# A nanobody against a DUF7710 domain

The target is a DUF7710 domain-containing protein from Bacteroidota, and the sequence used may be one domain of a larger chain. Its binding site comprises one face of a helix, a neighbouring strand and the adjoining loops, including an acidic C-terminal tail.

Target sequence: MTEVWVFHGAGGRFTSGVFSTQAQAEVFINRYRLTGILTKYPVDSSAYDWAIQEKLFTPTKPAHYEAGFIQRFTTASQEHYHYDPDDLG

Starting nanobody: QVQLVESGGGLVQAGGSLRLSCAASGFTLSNYVVTWYRQAPGKEREWVAAIEVDTGLAHYADSVKGRFTISRDNAKNTVYLQMNSLKPEDTAVYYCNVYVLDPGYYIRSYWGQGTQVTVSA

The predicted pose of the binder on its target:
């Protein structure tokens, strides 16, 4: 597989689920009526390397090549969705 | 615009069968997960079954495994819940639910109005 879906529940310290497809994640989220963010990640690639490859981030400063920056790197450009179990009916 | 309509409920004797339908309009089900819930009077809403509509992969609560089958008909934009070997404890209002992408990366949950299933002893 080349990508996974990672669910981070509202109020949680860590990710609470990793799924091969968005649909499988939604079964879990819907079953328990969860609030949180589901984010797609590439497999075997860091967010940093992925964002550079996809031309979503371009390093322009020396700090952008330092370990501290790279190890903390995240981007809102990753495909993600907010789930809220509000009752609409 | 997004609408779900359940149908097929009714009164049936224990051991009988019913087929519920969840018909969608305003969007195409084929890329979504459709979930059936049920709620008996005085009880919390209970997850029953789900189908990944694209693949047909089905998931069931332990209490209904072997008795209920969820399926889809993409041409009719409809999901079915075939309920066999019904028991009085299956008595409830049955709801279908889907998560649909709204603008701004938000997923909203949509419910039908429900269909009553009553299983007499």
């Amino acid at each position: 597989m080349t990508e996974v879906w990672v669910f981070h529940g509202a109020g949680g310290r860590f990710t609470s689920g990793v799924f091969s497809t968005q649909a499988q994640a939604e079964v879990f989220i819907n079953r328990y009526r969860l609030t949180g963010i589901l984010t797609k990640y590439p497999v075997d690639s860091s967010a940093y390397d992925w964002a550079i490859q996809e031309k979503l981030f371009t390093p322009t400063k020396p700090a952008h090549y330092e370990a501290g920056f790279i190890q903390r790197f995240t981007t809102a450009s990753q495909e993600h969705y907010h789930y809220d179990p509000d009752d609409l009916g | 615009q997004v609408q779900l309509v359940e149908s097929g409920g009714g009164l049936v004797q224990a051991g009988g069968s019913l087929r519920l339908s969840c018909a969608a309009s305003g969007f195409t089900l084929s890329n979504y997960v459709v979930t059936w819930y049920r709620q008996a009077p005085g009880k919390e809403r209970e997850w029953v079954a789900a189908i990944e509509v694209d693949t047909g992969l089905a998931h069931y609560a332990d209490s209904v495994k072997g008795r209920f089958t969820i399926s889809r008909d993409n041409a009719k934009n409809t999901v079915y819940l075939q309920m066999n070997s019904l028991k009085p404890e299956d008595t409830a209002v049955y709801y279908c639910n889907v998560y649909v992408l709204d603008p701004g990366y938000y997923i909203r949950s949509y419910w039908g109005q429900g269909t009553q299933v009553t299983v007499s002893a």

All structures and binding effects described here are predicted by computation, and none has been measured. Numbering is sequential along each chain and follows no antibody scheme.

In the starting model, binder Val33, Trp47, Glu52 and His59 cover the target helix at Ala23, Val27 and Arg31, while binder Thr35, Tyr37 and Asn97 hydrogen bond to its Asn30. The binder's CDR3 loop runs along the target strand from Tyr81 to Tyr83. Each variant is made from, and compared with, the current lead, meaning the best design so far.

## The base of CDR3

N97F/S109G replaces a polar residue at each end of CDR3. Binder Asn97 hydrogen bonds to target Asn30, and binder Ser109 to target Arg33. Predicted affinity is higher, and the variant becomes the current lead.

Phe97 now rests against target Asn30, while Gly109 forms main-chain hydrogen bonds with target Asp87 and Gly89. Binder Tyr110 and Trp111 also gain contacts with the tail. A few interactions are lost, including the backbone bond from binder Tyr105 to target His82. The ring may fill space beside the helix while glycine lets the tail approach, but this variant cannot separate their contributions.

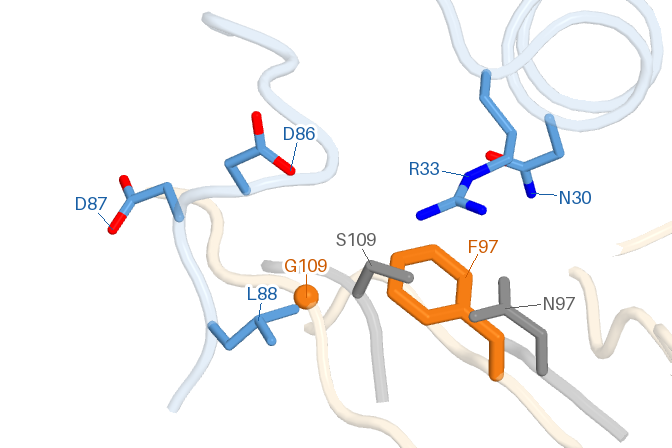
N97F/S109G near target Asn30, Arg33, Asp87 and Leu88, with old side chains gray, new ones orange and target residues blue. These views use one predicted model apiece and draw its polar contacts as dashes; only those that persist from model to model count as bonds in the text.

## Along the strand and helix

I107F/Y110V enlarges one CDR3 side chain and shrinks another. Ile107 lies against target Tyr81, His82 and Tyr83, and Tyr110 touches target Gly89. The variant underperforms in silico and cannot be placed reliably on the target. Crowding at the strand and lost packing at the tail are both possible causes.

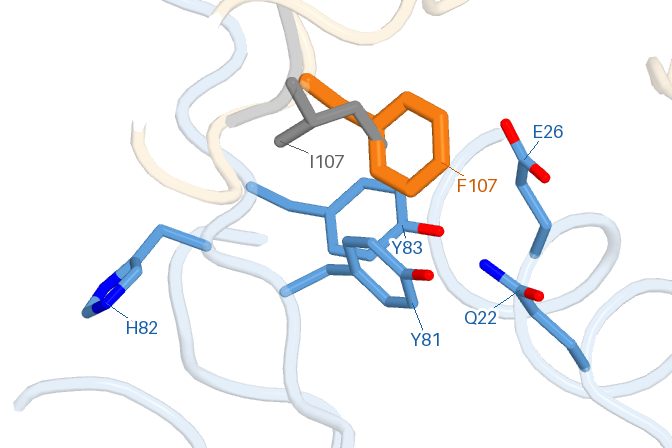
I107F beside target Tyr81, His82 and Tyr83.

H59V/Y105K removes two rings: CDR2 His59, which covers target Val27, and CDR3 Tyr105, which meets target Glu79 and Tyr81. Predicted affinity is far lower. No dependable binding geometry emerges, so the contacts offer no explanation, and neither mutation can be singled out.

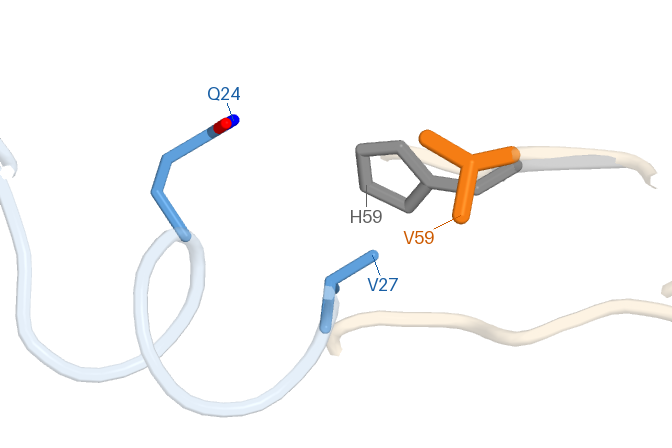
H59V near target Gln24 and Val27, with the variant superimposed on the current lead's pose.

Y105D/Y110F puts a carboxylate where Tyr105 contacts target Glu79 and Tyr81, and removes the hydroxyl from Tyr110, next to target Gly89. The pair is predicted to be strongly deleterious, and the arrangement of the complex is uncertain. Repulsion from the acidic target or loss of the hydroxyl could contribute, though this variant alone cannot distinguish them.

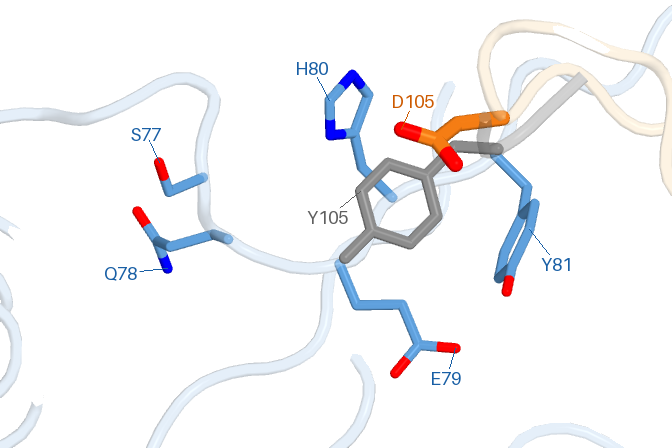
Y105D beside target Ser77 through Tyr81, with the variant overlaid on the current lead's pose.

Y99H places a smaller, more polar ring where CDR3 Tyr99 spans target Asn30 and Tyr83. The mutation is predicted to be neutral and is not carried forward. His99 keeps the Tyr83 contact and hydrogen bonds to Asn30, while binder Tyr37 loses its packing against Asn30. The gain and loss may roughly cancel.

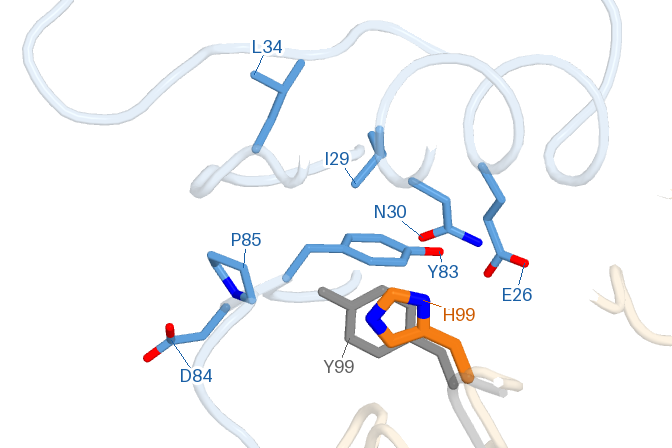
Y99H among target Glu26, Ile29, Asn30 and Tyr83.

## The acidic tail and the start of the helix

R108Q removes the positive charge of CDR3 Arg108, which lies against the target's last residue, Gly89. The variant underperforms badly in silico, with no well-defined bound position. The tail carries Asp84, Asp86, Asp87 and the terminal carboxylate, so lost electrostatic attraction is a reasonable inference, although Arg108 makes no modelled salt bridge.

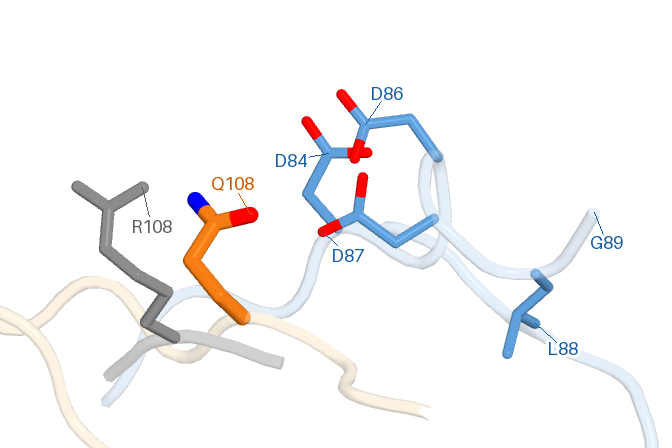
R108Q beside target Asp84, Asp86, Asp87, Leu88 and Gly89.

E52F introduces an aromatic ring in CDR2, where Glu52 touches target Ala23 and hydrogen bonds to target Gln24. Predicted affinity is much lower, and the binder's placement becomes unreliable. Phenylalanine cannot reproduce the hydrogen bond and may be too bulky for this end of the helix.

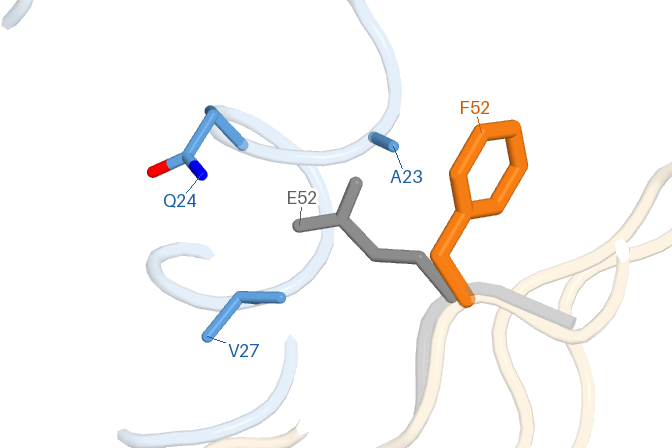
E52F near target Ala23, Gln24 and Val27, with the variant superimposed on the current lead's pose.

G109F adds a large side chain to binder Gly109, whose backbone pairs with target Asp87 and Gly89. This is predicted to be strongly deleterious, and no convincing complex forms. A ring here probably obstructs the close approach of the two main chains.

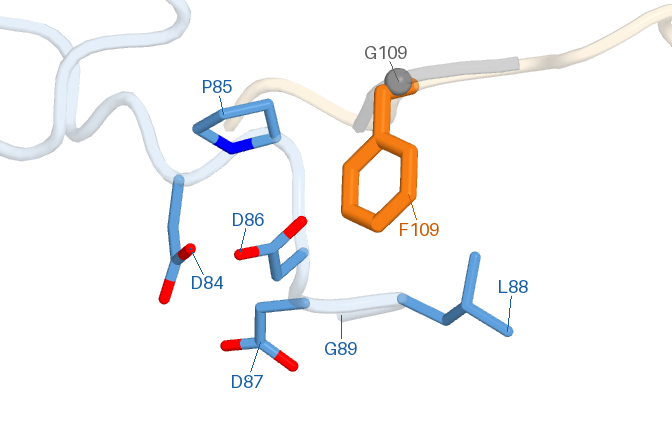
G109F alongside the target tail from Asp84 to Gly89.

## CDR3 at target Tyr81 and Asn30

I107H exchanges the aliphatic side chain lying on target Tyr81, His82 and Tyr83 for an imidazole. Predicted affinity is lower, and the new contacts cannot be assigned with confidence. A flat, polar ring may fit between the two target tyrosines less well than isoleucine does.

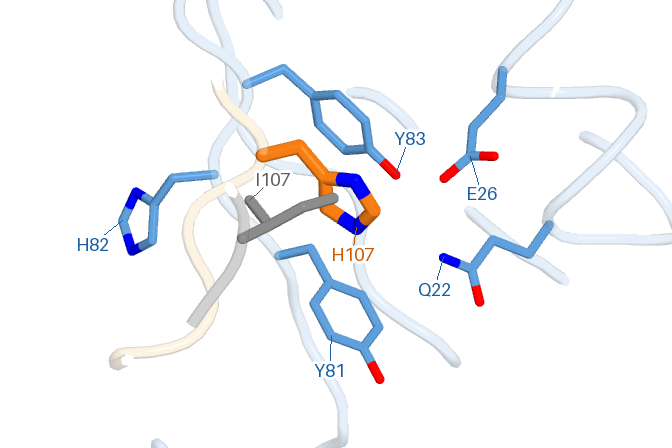
I107H near target Glu26, Tyr81, His82 and Tyr83.

Y105D, now on its own, replaces the binder ring that contacts target Glu79 and Tyr81. Predicted affinity is about unchanged, and the current lead stays. Asp105 only grazes Tyr81, so the ring's packing seems dispensable in this background. The large loss with Y105D/Y110F therefore points to Y110F or to the combination.

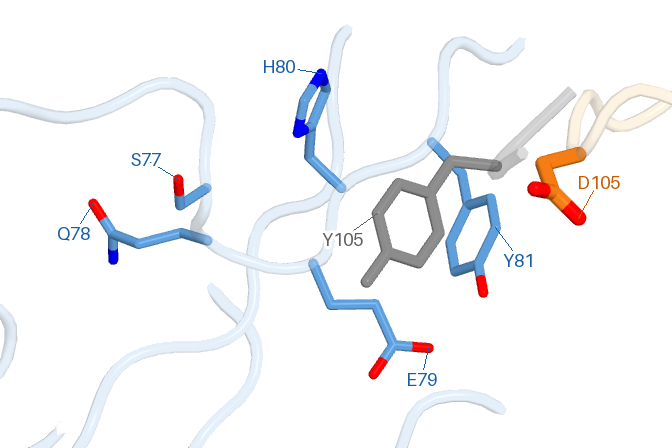
Y105D beside target Ser77, Glu79 and Tyr81.

F97N/Y105F restores asparagine where Phe97 rests on target Asn30, and takes the hydroxyl from Tyr105, beside target Glu79 and Tyr81. In silico, the variant underperforms by a wide margin. It yields no trustworthy structure to show which mutation is responsible.

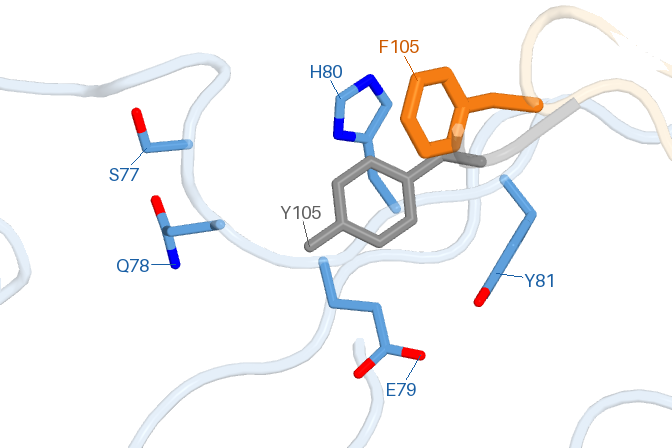
Y105F beside the target segment from Ser77 to Tyr81.

F97N alone removes the ring from target Asn30 while leaving binder Tyr105 and Gly109 in place. Predicted affinity is again far lower, with no settled binding mode. The reversion is thus enough to account for the preceding loss. Because this variant equals the starting design plus S109G, it also shows that the first gain depends on Phe97. Nonpolar bulk appears more useful here than asparagine's ability to hydrogen bond.

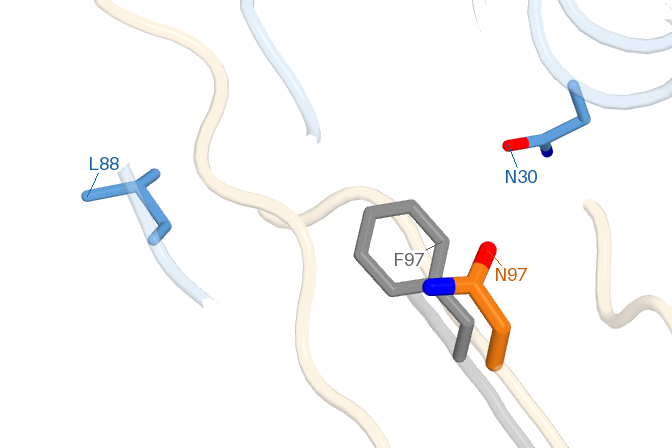
F97N with target Asn30 and Leu88.

I107R puts a long, charged side chain in place of the isoleucine on target Tyr81, His82 and Tyr83. The mutation is predicted to be deleterious. Arg107 still contacts both tyrosines, and adds a hydrogen bond to target Gln22 and a salt bridge to target Glu26. Binder Tyr105 and Tyr106 gain contacts with target His82, but binder Gly109 and Tyr110 lose theirs with target Gly89.

The new polar interactions may not repay the cost of stripping water from arginine and disturbing the tail. Together with I107H, this suggests that position 107 prefers a compact hydrophobe, even over a residue that makes more contacts.

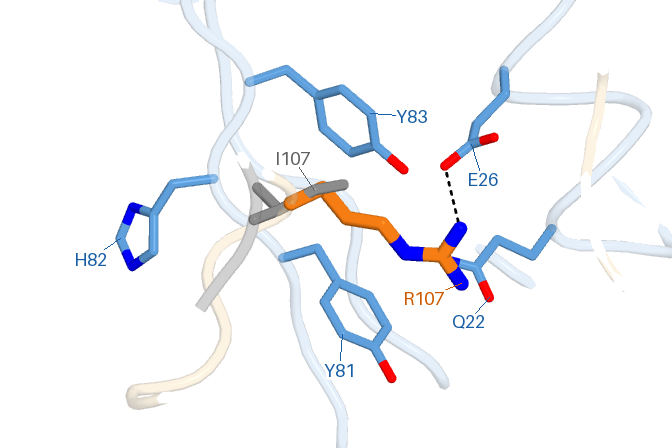
I107R among target Gln22, Glu26, Tyr81 and Tyr83.

## Between the tail and the helix

R108L substitutes a hydrophobic side chain for the arginine next to target Gly89. Predicted affinity is much lower, and the binder has no reliable placement. Polar glutamine and nonpolar leucine fare similarly, which supports a need for arginine's charge or reach.

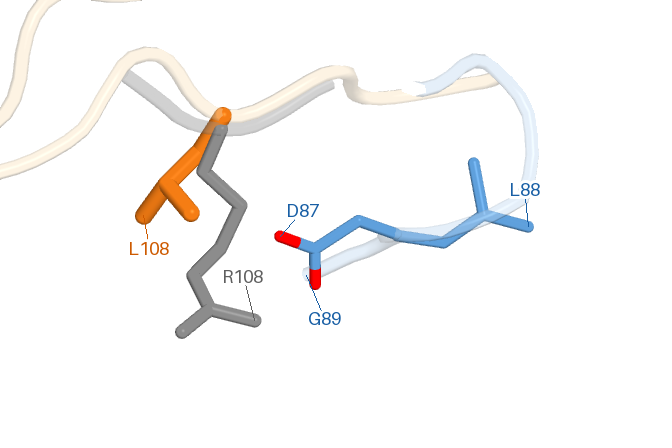
R108L near target Asp87, Leu88 and Gly89, with the variant overlaid on the current lead's pose.

Y99R replaces the binder ring lying across target Asn30 and Tyr83 with a flexible cation. The variant outperforms the current lead in silico and takes its place, carrying N97F/Y99R/S109G.

Arg99 lies against target Glu26 and Tyr83, hydrogen bonds to Asn30 and forms a salt bridge with Asp87. Binder Tyr37 loses its packing on Asn30, and binder Gly109 and Tyr110 release target Gly89. Histidine at position 99 also bonds to Asn30 without a predicted gain, so arginine's charge and length are the likelier advantage.

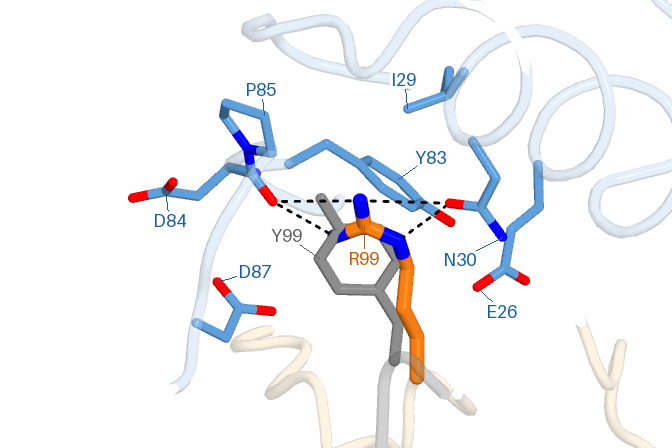
Y99R among target Glu26, Asn30, Tyr83, Asp84 and Asp87.

## The helix face and neighbouring Tyr81

H59Y enlarges the CDR2 ring that covers target Val27. It is predicted to be neutral and is not retained. Tyr59 makes the same contact, suggesting that either ring covers the valine adequately.

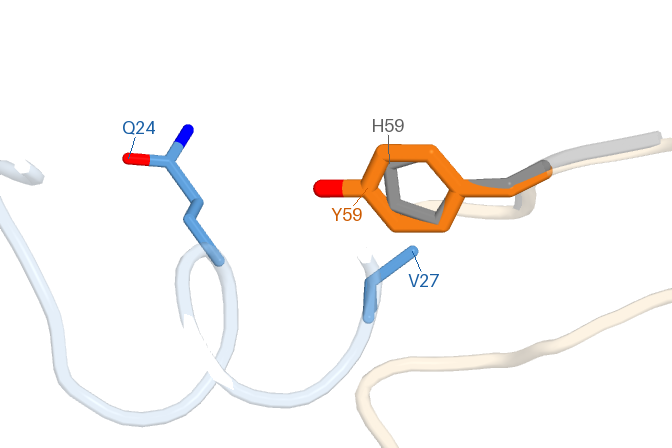
H59Y beside target Gln24 and Val27.

L101R introduces a positive charge where CDR3 Leu101 touches target Tyr81. The mutation is predicted to be beneficial and joins the current lead. Arg101 keeps the Tyr81 contact, binder Tyr105 gains a hydrogen bond to the backbone of target Ser77, and binder Arg99 no longer touches target Glu26. Arginine can lie favorably against an aromatic ring and may complement the target's negative charge, but no new salt bridge appears, so the cause is uncertain.

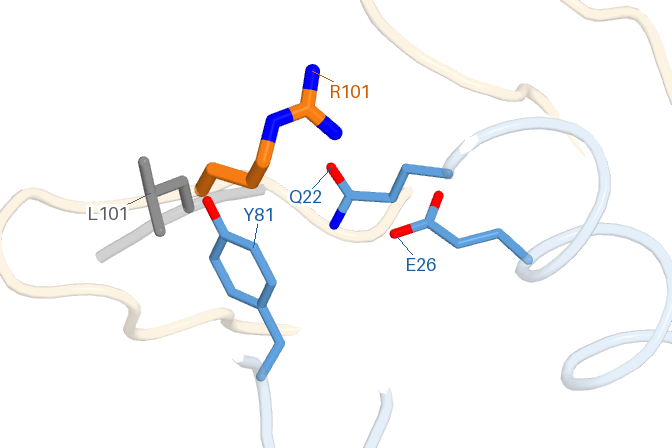
L101R near target Gln22, Glu26 and Tyr81.

T35P/E52N changes CDR1 Thr35, which hydrogen bonds to target Asn30, and CDR2 Glu52, which sits against target Ala23. Predicted affinity is far lower. Pro35 only brushes Asn30, and Asn52 scarcely reaches target Thr21 and Ala23. Binder Val33 gains contact with target Glu26 and binder Phe97 with the tail, but binder Arg99 loses a hydrogen bond to the backbone of target Asp84. Proline lacks threonine's hydroxyl and may distort the binder's strand, though its effect cannot be separated from that of E52N.

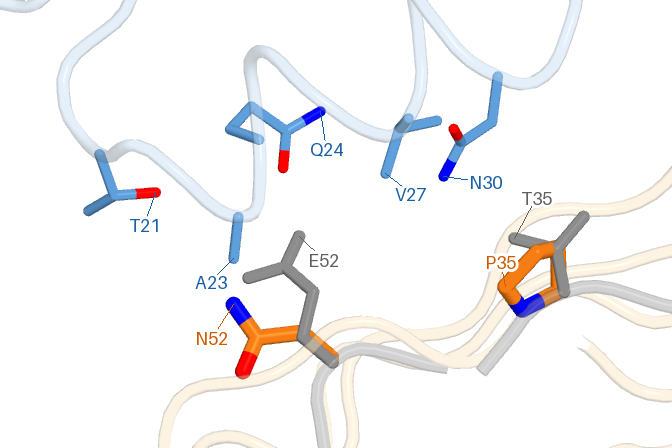
T35P/E52N along target Thr21, Ala23, Gln24, Val27 and Asn30.

## The whole interface

The best design overall is N97F/Y99R/L101R/S109G. It far outperforms the starting nanobody in silico, and its interface is predicted with moderate confidence.

Final nanobody: QVQLVESGGGLVQAGGSLRLSCAASGFTLSNYVVTWYRQAPGKEREWVAAIEVDTGLAHYADSVKGRFTISRDNAKNTVYLQMNSLKPEDTAVYYCFVRVRDPGYYIRGYWGQGTQVTVSA

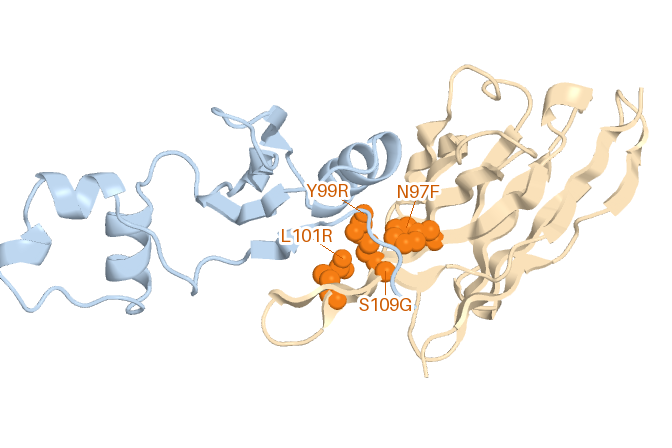
The final complex, with the target pale blue, the binder pale orange and the side chains of N97F/Y99R/L101R/S109G as orange spheres.

The predictions favor a binder that covers helix and strand together. On the helix, binder Val33, Trp47, Glu52 and a histidine or tyrosine at 59 provide packing, while Thr35, Tyr37 and Arg99 hydrogen bond to target Asn30. On the strand, binder Arg99, Arg101 and the compact, hydrophobic Ile107 cover target Tyr81 and Tyr83. Binder Tyr105 lies along the adjoining loop, although aspartate is tolerated there in an earlier lead.

The predictions also favor binder Phe97, Arg108 and Gly109, even though none makes a clear contact in the final model, and they tentatively favor keeping Tyr110. Positive charge suits this acidic site only in particular places: arginine is favored at binder positions 99, 101 and 108, but not at 107. The changes to avoid are phenylalanine at 52 or 109, polar residues at 107, uncharged replacements at 108, a return to Asn97, and the pairs H59V/Y105K, I107F/Y110V and T35P/E52N.